# Reshaping a nanobody against HigA

An aspartate sits on a helix of HigA, a bacterial antitoxin, its negative charge right beside a patch of oily side chains. A nanobody aimed at this spot meets both kinds of chemistry at once. Every structure and outcome here is a prediction model's view of the interface, not a laboratory measurement.

The HigA target: MKKLKNVHPGEILKLDFMEPLNVSAYALAKAIHVDQTRIGQLIRGTRSVSADTALRLGKFFNVSAEFWLNIQNRFDLEEERLHKDEYDQIKPIVNT

The starting nanobody: DVQLVESGGGLVQPGGSLRLSCAASGRTFSLQQMGWFRQAPGKEREFIGAIYLDLGIPYYALSEKGRFTISRDNSKNTLYLQMNSLRPEDTAVYYCAAAETRLVLISAFVYWGQGTLVTVSS

Structure prediction before any mutation:
Amino acid sequence: MKKLKNVHPGEILKLDFMEPLNVSAYALAKAIHVDQTRIGQLIRGTRSVSADTALRLGKFFNVSAEFWLNIQNRFDLEEERLHKDEYDQIKPIVNT
Amino acid sequence: DVQLVESGGGLVQPGGSLRLSCAASGRTFSLQQMGWFRQAPGKEREFIGAIYLDLGIPYYALSEKGRFTISRDNSKNTLYLQMNSLRPEDTAVYYCAAAETRLVLISAFVYWGQGTLVTVSS
Repeated sequence: MKKLKNVHPGEILKLDFMEPLNVSAYALAKAIHVDQTRIGQLIRGTRSVSADTALRLGKFFNVSAEFWLNIQNRFDLEEERLHKDEYDQIKPIVNT
Repeated sequence: DVQLVESGGGLVQPGGSLRLSCAASGRTFSLQQMGWFRQAPGKEREFIGAIYLDLGIPYYALSEKGRFTISRDNSKNTLYLQMNSLRPEDTAVYYCAAAETRLVLISAFVYWGQGTLVTVSS
């Protein structure tokens, strides 16, 4: 069965924000006062969105910083669930 | 096509809470986002926030002060707006809207409900 694609926040940033608004990686980096390398890494999916980055992106795009962090959290959790066998070895201390 | 119907509006005292609902019907499988807007008397329509229906992740306008929460039900056909700590300034007609794209542009919202009035007054 084909596995559903896990969506990195950088893909959302590039495809749903930057491209529709005609904002280059260079322009975004200047506008939020970070190095262009950070933006490039976010877009390629090799850098996670930190709280600092989420606040900067939220300010520039006029959306809550929590949006970016929630996507990042979901991405991280789904990626880690691929290692299911490791976590299944842990026994809960309570059985609710 | 797609029809949106808001409900849950009414009169509420300052400091109170209200939960708005929006039922989507018709060709709902094409929808990617649903969101909430409001328009106070004499003012322009204001974006509150929206949710990516497939991800279940909401986003809000920065002007939102954290008193409002957007969610949707498991069927992805009903959108909610939980409004807490309501103030007289929140008095407005609240509109549900939907988009068939994931683009985060207000112009992407092309389906609109008729609106539901929320009045915050003592």

Numbering runs sequentially along each chain, not by an antibody scheme. The aspartate is HigA's Asp16, approached by the nanobody's CDR2 and CDR3 loops. All substitutions are in the nanobody, and each mutant is compared with the parent sequence, meaning the best design so far.

## p.Leu55Phe and p.Tyr59Phe

In CDR2, the Leu55 backbone hydrogen-bonds to target Arg74, while Tyr59 rests against target Val63 and Phe67. Would phenylalanine at both positions leave binding unaffected?

Yes, predicted binding is essentially unchanged, and the parent sequence stays. Phe55 keeps the bond and adds packing against target Val7, Ile12 and Arg74, while Phe59 loses Val63. Gain and loss may cancel.

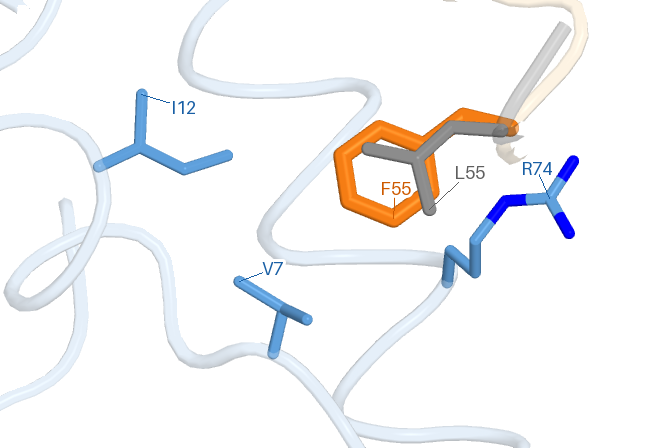
p.Leu55Phe, with the old side chain gray, the new one orange, and target Val7, Ile12 and Arg74 blue. Here and below, any dashes link polar atoms that lie close in one sampled model; the text follows the consensus of the predictions, so the two can differ.

## p.Asp54Thr and p.Val104Glu

Asp54 in CDR2 makes no lasting contact. Val104 in CDR3 touches target Phe17 and hydrogen-bonds to Asp16, backbone to backbone. With threonine and glutamate in their places, would binding strengthen?

No, it is predicted to weaken, and the model finds no reliable pose. A negative charge beside target Asp16 and Phe17 is a plausible cause, though the substitutions are not tested apart.

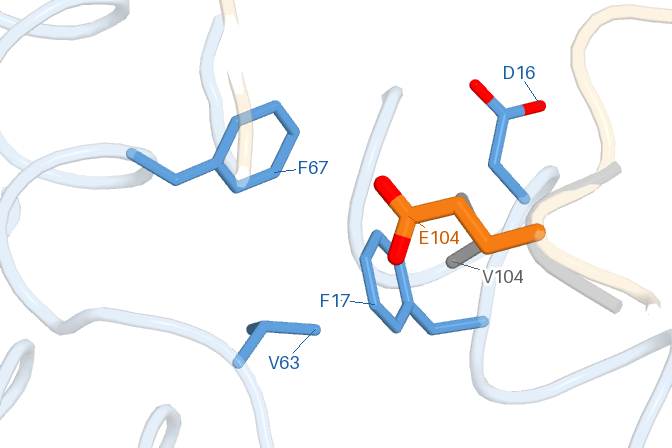
p.Val104Glu, laid onto the parent's pose, near target Asp16 and Phe17.

## p.Phe29Ser and p.Val104Pro

Phe29 in CDR1 has no steady partner on HigA, whereas Val104 meets target Asp16 and Phe17. Do serine and proline here improve complementarity?

No, predicted binding worsens, and the nanobody's placement becomes uncertain. Proline lacks an amide hydrogen and restricts the backbone, which could disturb the pairing with Asp16.

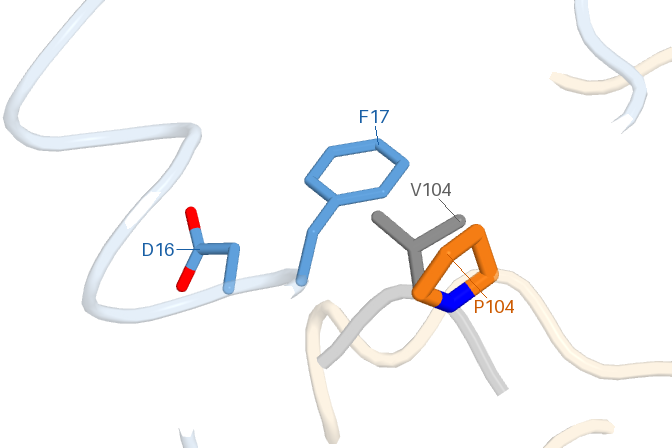
p.Val104Pro beside target Asp16 and Phe17.

## p.Arg102Asn and p.Val104Arg

Arg102 in CDR3 forms a salt bridge with target Asp16, whose backbone pairs with Val104. Does moving the arginine to 104, leaving asparagine behind, make a stronger binder or a weaker one?

A weaker one, the model predicts, with no dependable pose. Asparagine cannot form a salt bridge, and arginine may be too long and polar to replace valine.

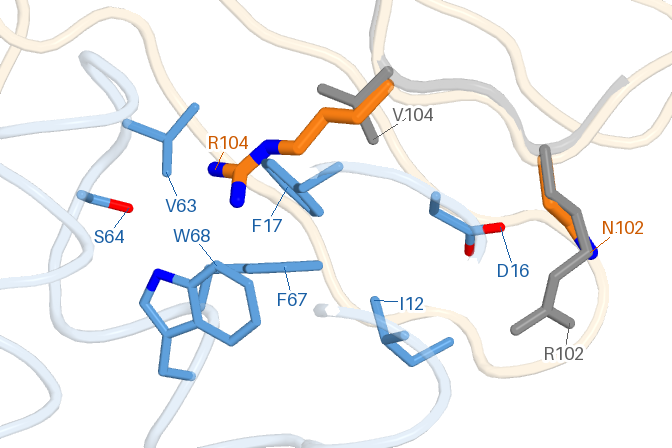
p.Val104Arg and p.Arg102Asn, overlaid on the parent's pose, near target Asp16, Phe17 and Phe67.

## p.Tyr52Glu and p.Val104Met

Tyr52 in CDR2 lies against target Ile12 and Phe67 and hydrogen-bonds to Asp16, while Val104 leans on target Phe17. Would glutamate and methionine leave binding as it is?

No, computed binding drops, and no clear arrangement emerges. Glutamate probably sacrifices ring packing and repels Asp16, but methionine's share is unknown.

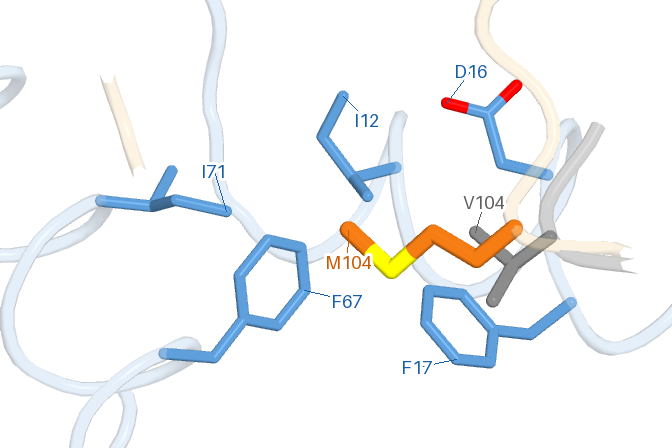
p.Val104Met, set in the parent's pose, near target Asp16, Phe17 and Phe67.

## p.Gly56Glu and p.Ile57Met

In CDR2, Gly56 has no stable contact, while Ile57 nestles among target Phe67, Asn70, Ile71 and Arg74. If the nanobody carried glutamate and methionine here, would it bind more strongly?

No, predicted binding stays about the same, so neither is kept. The Glu56 backbone hydrogen-bonds to Arg74, and Met57 loses Arg74 but holds the other contacts. This stretch seems to tolerate some change.

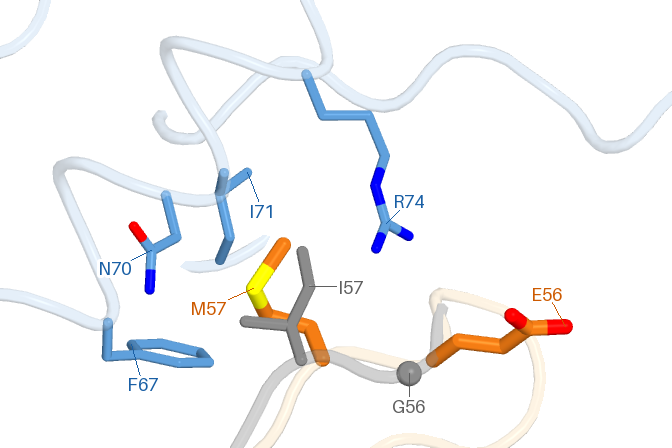
p.Ile57Met and p.Gly56Glu with target Phe67, Asn70, Ile71 and Arg74.

## p.Tyr52Glu and p.Arg102Val

Tyr52 and Arg102 both engage target Asp16, by hydrogen bond and salt bridge respectively. Do glutamate and valine make a better match?

No, modelled binding worsens, leaving the contacts unresolved. Adding a negative charge while removing a positive one likely suits the aspartate poorly.

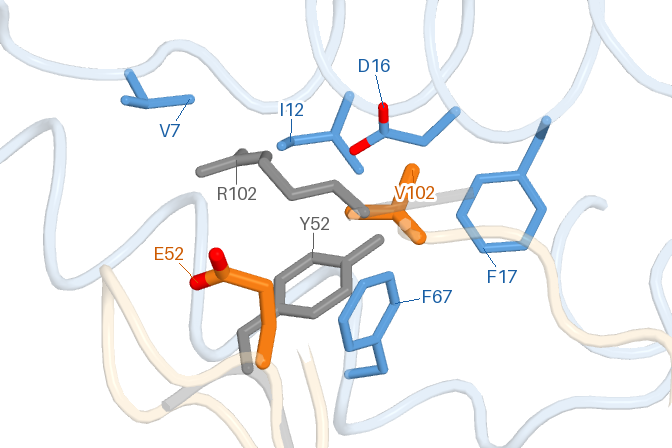
p.Tyr52Glu and p.Arg102Val, laid onto the parent's pose, near target Ile12, Asp16 and Phe67.

## p.Val104Pro

Here only Val104 changes, the partner of target Asp16 and Phe17. Is the proline mutant stronger or weaker than the parent sequence?

It is predicted to be weaker, with no trustworthy pose. Proline alone is enough to do harm, plausibly through its constrained backbone.

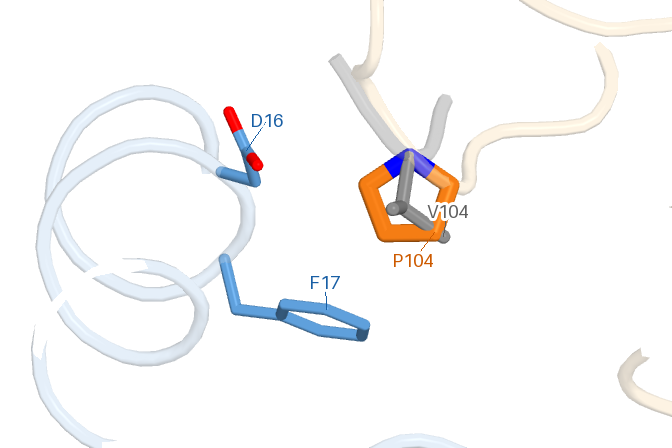
p.Val104Pro next to target Asp16 and Phe17.

## p.Pro58Ala

Pro58 in CDR2 only grazes target Phe67. Is it true that alanine would make no difference?

No, predicted binding rises, and this mutant becomes the parent sequence. Ala58 grazes Phe67 just as lightly, so the contacts do not explain the gain.

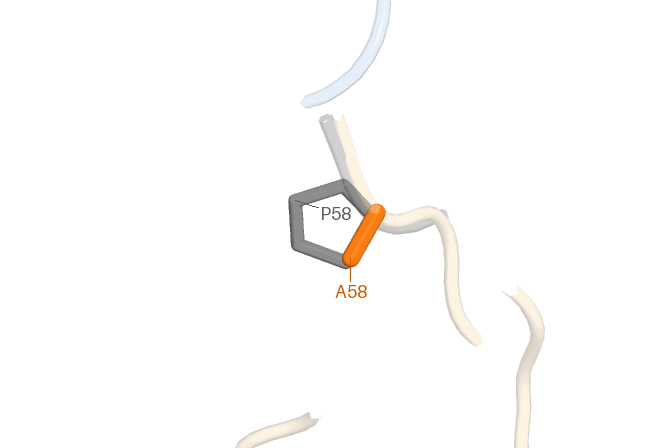
p.Pro58Ala, with no target residue near enough to draw.

## p.Ala58Pro and p.Leu103Ser

Ala58 brushes target Phe67, and Leu103 in CDR3 rests on target Pro20. Would restoring proline at 58 and placing serine at 103 strengthen binding?

Yes, the prediction improves, giving a new parent sequence. Pro58 still brushes Phe67, and Ser103 still meets Pro20. This mutant differs from the start only by Ser103, so serine earns the credit. Perhaps a small polar residue suits a partly exposed spot, but the contacts offer no clear reason.

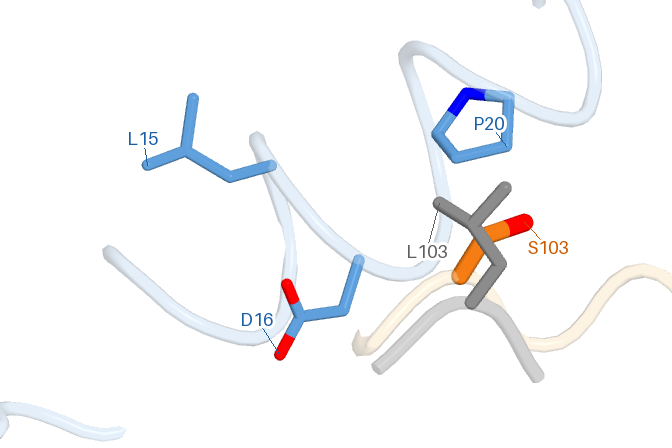
p.Leu103Ser with target Leu15, Asp16 and Pro20.

## p.Arg102Lys and p.Val104Ile

Arg102 makes its salt bridge to target Asp16, while Val104 bonds to that residue's backbone and presses against both it and Phe17. Do lysine and isoleucine improve complementarity?

Yes, computed binding improves, and both enter the parent sequence. Ile104 keeps the backbone bond and now packs against target Phe17 and Leu21. Lys102 touches Asp16 without a salt bridge. Elsewhere, nanobody Tyr52 loses its hydrogen bond to Asp16, while framework Tyr60 gains packing and a further backbone hydrogen bond with target Ser64.

Isoleucine's extra carbon may fill the oily patch better, though neither substitution is isolated. Notably, the gain comes despite lost polar contacts to the aspartate.

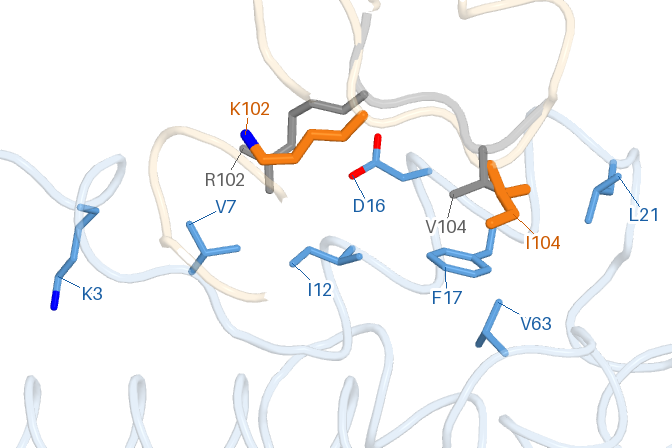
p.Val104Ile and p.Arg102Lys near target Asp16, Phe17 and Leu21.

## p.Tyr52Ile and p.Ile104Met

Tyr52 covers target Ile12 and Phe67, and Ile104 covers target Phe17 and Leu21. With isoleucine at 52 and methionine at 104, is the nanobody stronger or weaker?

Far weaker, by prediction, and without a settled pose. Both replacements are hydrophobic, which suggests that shape matters as well as oiliness.

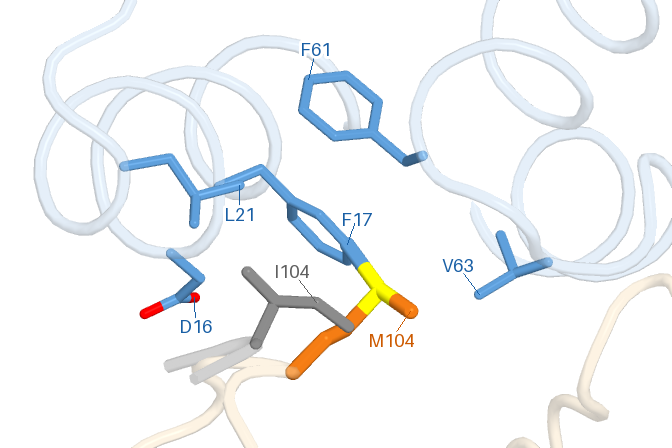
p.Ile104Met among target Asp16, Phe17 and Leu21.

## p.Tyr52Arg and p.Ile104Asp

Tyr52 and Ile104 both lie on hydrophobic target side chains, including Phe67 and Phe17. Would arginine and aspartate leave binding unaffected?

No, expected binding falls sharply, and the model cannot place the nanobody reliably. Burying charges against nonpolar surfaces is probably costly, and nanobody Asp104 may also repel target Asp16.

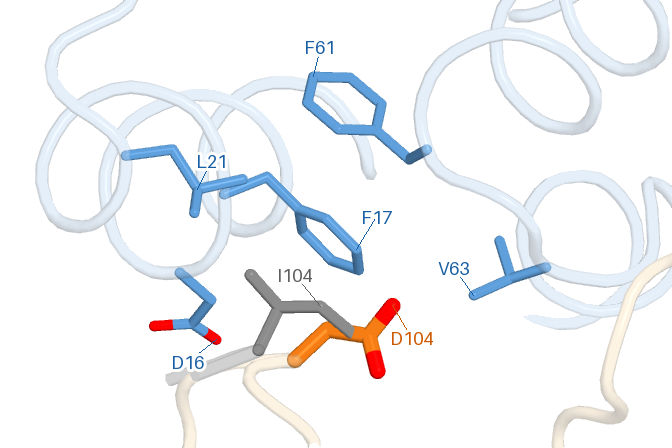
p.Ile104Asp among target Asp16, Phe17 and Leu21.

## p.Ser103Leu and p.Ile104Met

Ser103 now skims target Asp16 and Pro20, while Ile104 sits against target Phe17 and Leu21. Would leucine and methionine tighten binding?

No, predicted binding weakens greatly, with no convincing pose. Leu103 allows a defined interface in the starting design, so suspicion falls on methionine, which is longer and more flexible than isoleucine. Losing serine may contribute too.

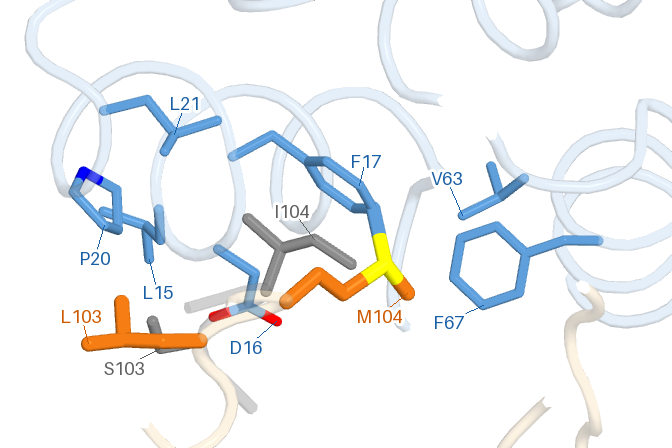
p.Ile104Met and p.Ser103Leu near target Asp16, Phe17, Pro20 and Leu21.

## p.Tyr52Ser and p.Leu105Asp

Tyr52 contacts target Ile12 and Phe67, and Leu105 in CDR3 lies across target Pro20 and Leu21. Do serine and aspartate improve the fit?

No, modelled binding is far worse, and the pose is uncertain. The pair likely strips hydrophobic packing from both loops at once.

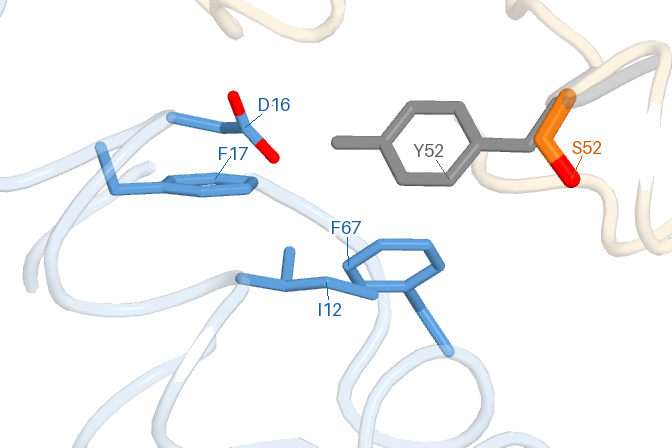
p.Tyr52Ser, overlaid on the parent's pose, near target Ile12, Asp16 and Phe67.

## p.Tyr52Trp and p.Leu55Tyr

Tyr52 meets target Ile12 and Phe67, while Leu55 leans on target Arg74. Do the bulkier tryptophan and tyrosine give a stronger binder or a weaker one?

A much weaker one, the model predicts. Trp52 adds target Asp16 and Phe17 to its contacts, Tyr55 adds target Val7, and Ile104 reaches target Phe61. However, Ile104 loses its backbone bond to Asp16, and Tyr60 loses its added contacts with target Ser64. The bulk may push the nanobody out of register.

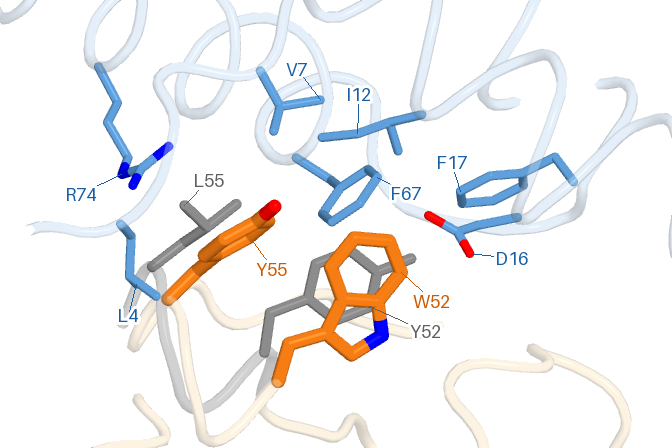
p.Tyr52Trp and p.Leu55Tyr near target Val7, Ile12, Asp16, Phe67 and Arg74.

## p.Tyr52Leu and p.Leu55Tyr

This time leucine replaces the ring lying on target Ile12 and Phe67, and tyrosine again replaces Leu55 beside target Arg74. Is binding unaffected?

No, computed binding drops steeply. Tyr55 touches target Ile71 and hydrogen-bonds with Val7 and Arg74, but Leu52 retains only Phe67. Nanobody Ile57 loses Phe67, and Tyr60 loses its added hold on target Ser64. Leucine may underfill the site, although Tyr55, shared with the previous mutant, could also be responsible.

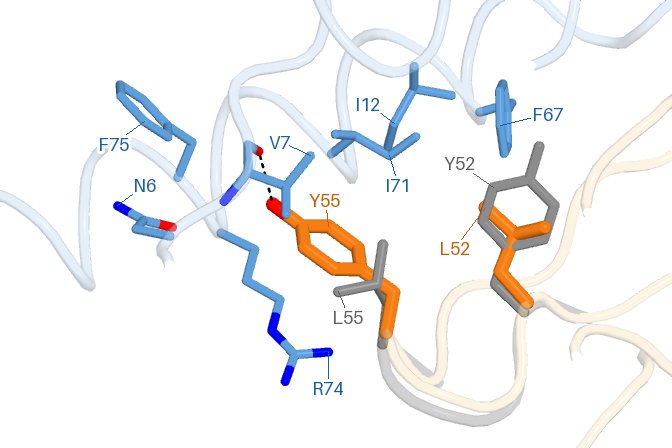
p.Leu55Tyr and p.Tyr52Leu near target Val7, Phe67, Ile71 and Arg74.

## p.Tyr52Glu and p.Ser103Thr

Tyr52 sits on target Ile12 and Phe67, and Ser103 lightly touches target Asp16 and Pro20. Would glutamate and threonine make binding stronger?

No, it is predicted to be far weaker, with no reliable placement. Threonine is a modest change, so the likelier cause is glutamate's charge near Asp16 in place of a ring.

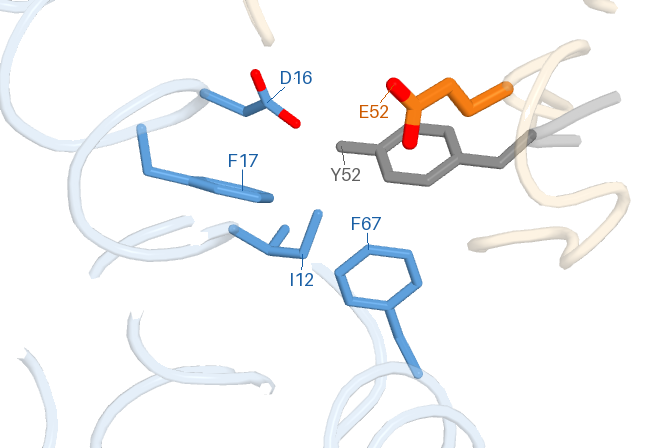
p.Tyr52Glu with target Ile12, Asp16, Phe17 and Phe67.

## p.Glu100Arg and p.Ile104Pro

Glu100 in CDR3 has no consistent contact, while Ile104 bonds to target Asp16 and packs against Phe17 and Leu21. Do arginine and proline improve complementarity?

No, predicted binding is much worse. Arg100 finds no steady partner either. Pro104 keeps Phe17 but loses Leu21 and the backbone bond, consistent with proline's missing amide hydrogen. Nanobody Tyr60 also gives up its added contacts with target Ser64.

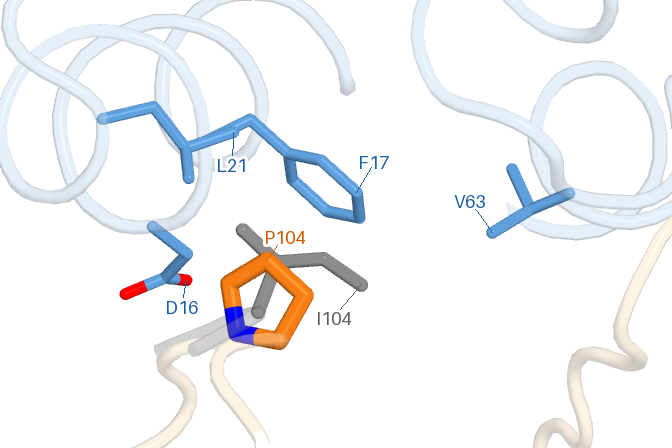
p.Ile104Pro with target Asp16, Phe17, Leu21 and Val63.

## What HigA asks of a binder

The best design carries p.Arg102Lys, p.Leu103Ser and p.Val104Ile. It is predicted to bind far better than the start, with a confidently modelled interface.

Its sequence: DVQLVESGGGLVQPGGSLRLSCAASGRTFSLQQMGWFRQAPGKEREFIGAIYLDLGIPYYALSEKGRFTISRDNSKNTLYLQMNSLRPEDTAVYYCAAAETKSILISAFVYWGQGTLVTVSS

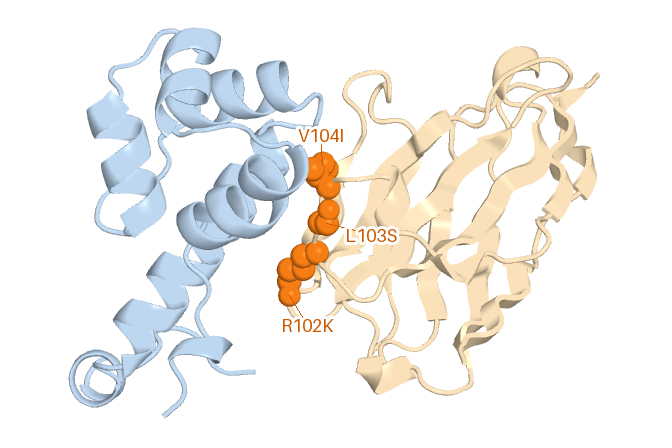
The whole complex, with HigA pale blue, the nanobody pale orange, and side chains that differ from the start as orange spheres.

In CDR3, the predictions favor a compact, branched hydrophobic residue at 104, its backbone bonded to target Asp16 and its side chain against Phe17 and Leu21. They prefer serine to leucine at 103, and the best design keeps Leu105 over target Pro20 and Leu21. Lysine serves at 102 without a salt bridge.

In CDR2, they favor keeping Tyr52 against target Ile12 and Phe67. Every mutant that replaces it fares worse, though each also carries another substitution. Nanobody Leu55, Ile57 and Tyr59 extend the packing and appear to accept some similar hydrophobic residues. Framework Tyr60 and Leu62 add backbone bonds to target Ser64 and Asn62.

The predictions argue against proline at 104 and, less directly, against methionine there, charges at 52 or 104, and extra bulk that gains contacts at the expense of backbone hydrogen bonds.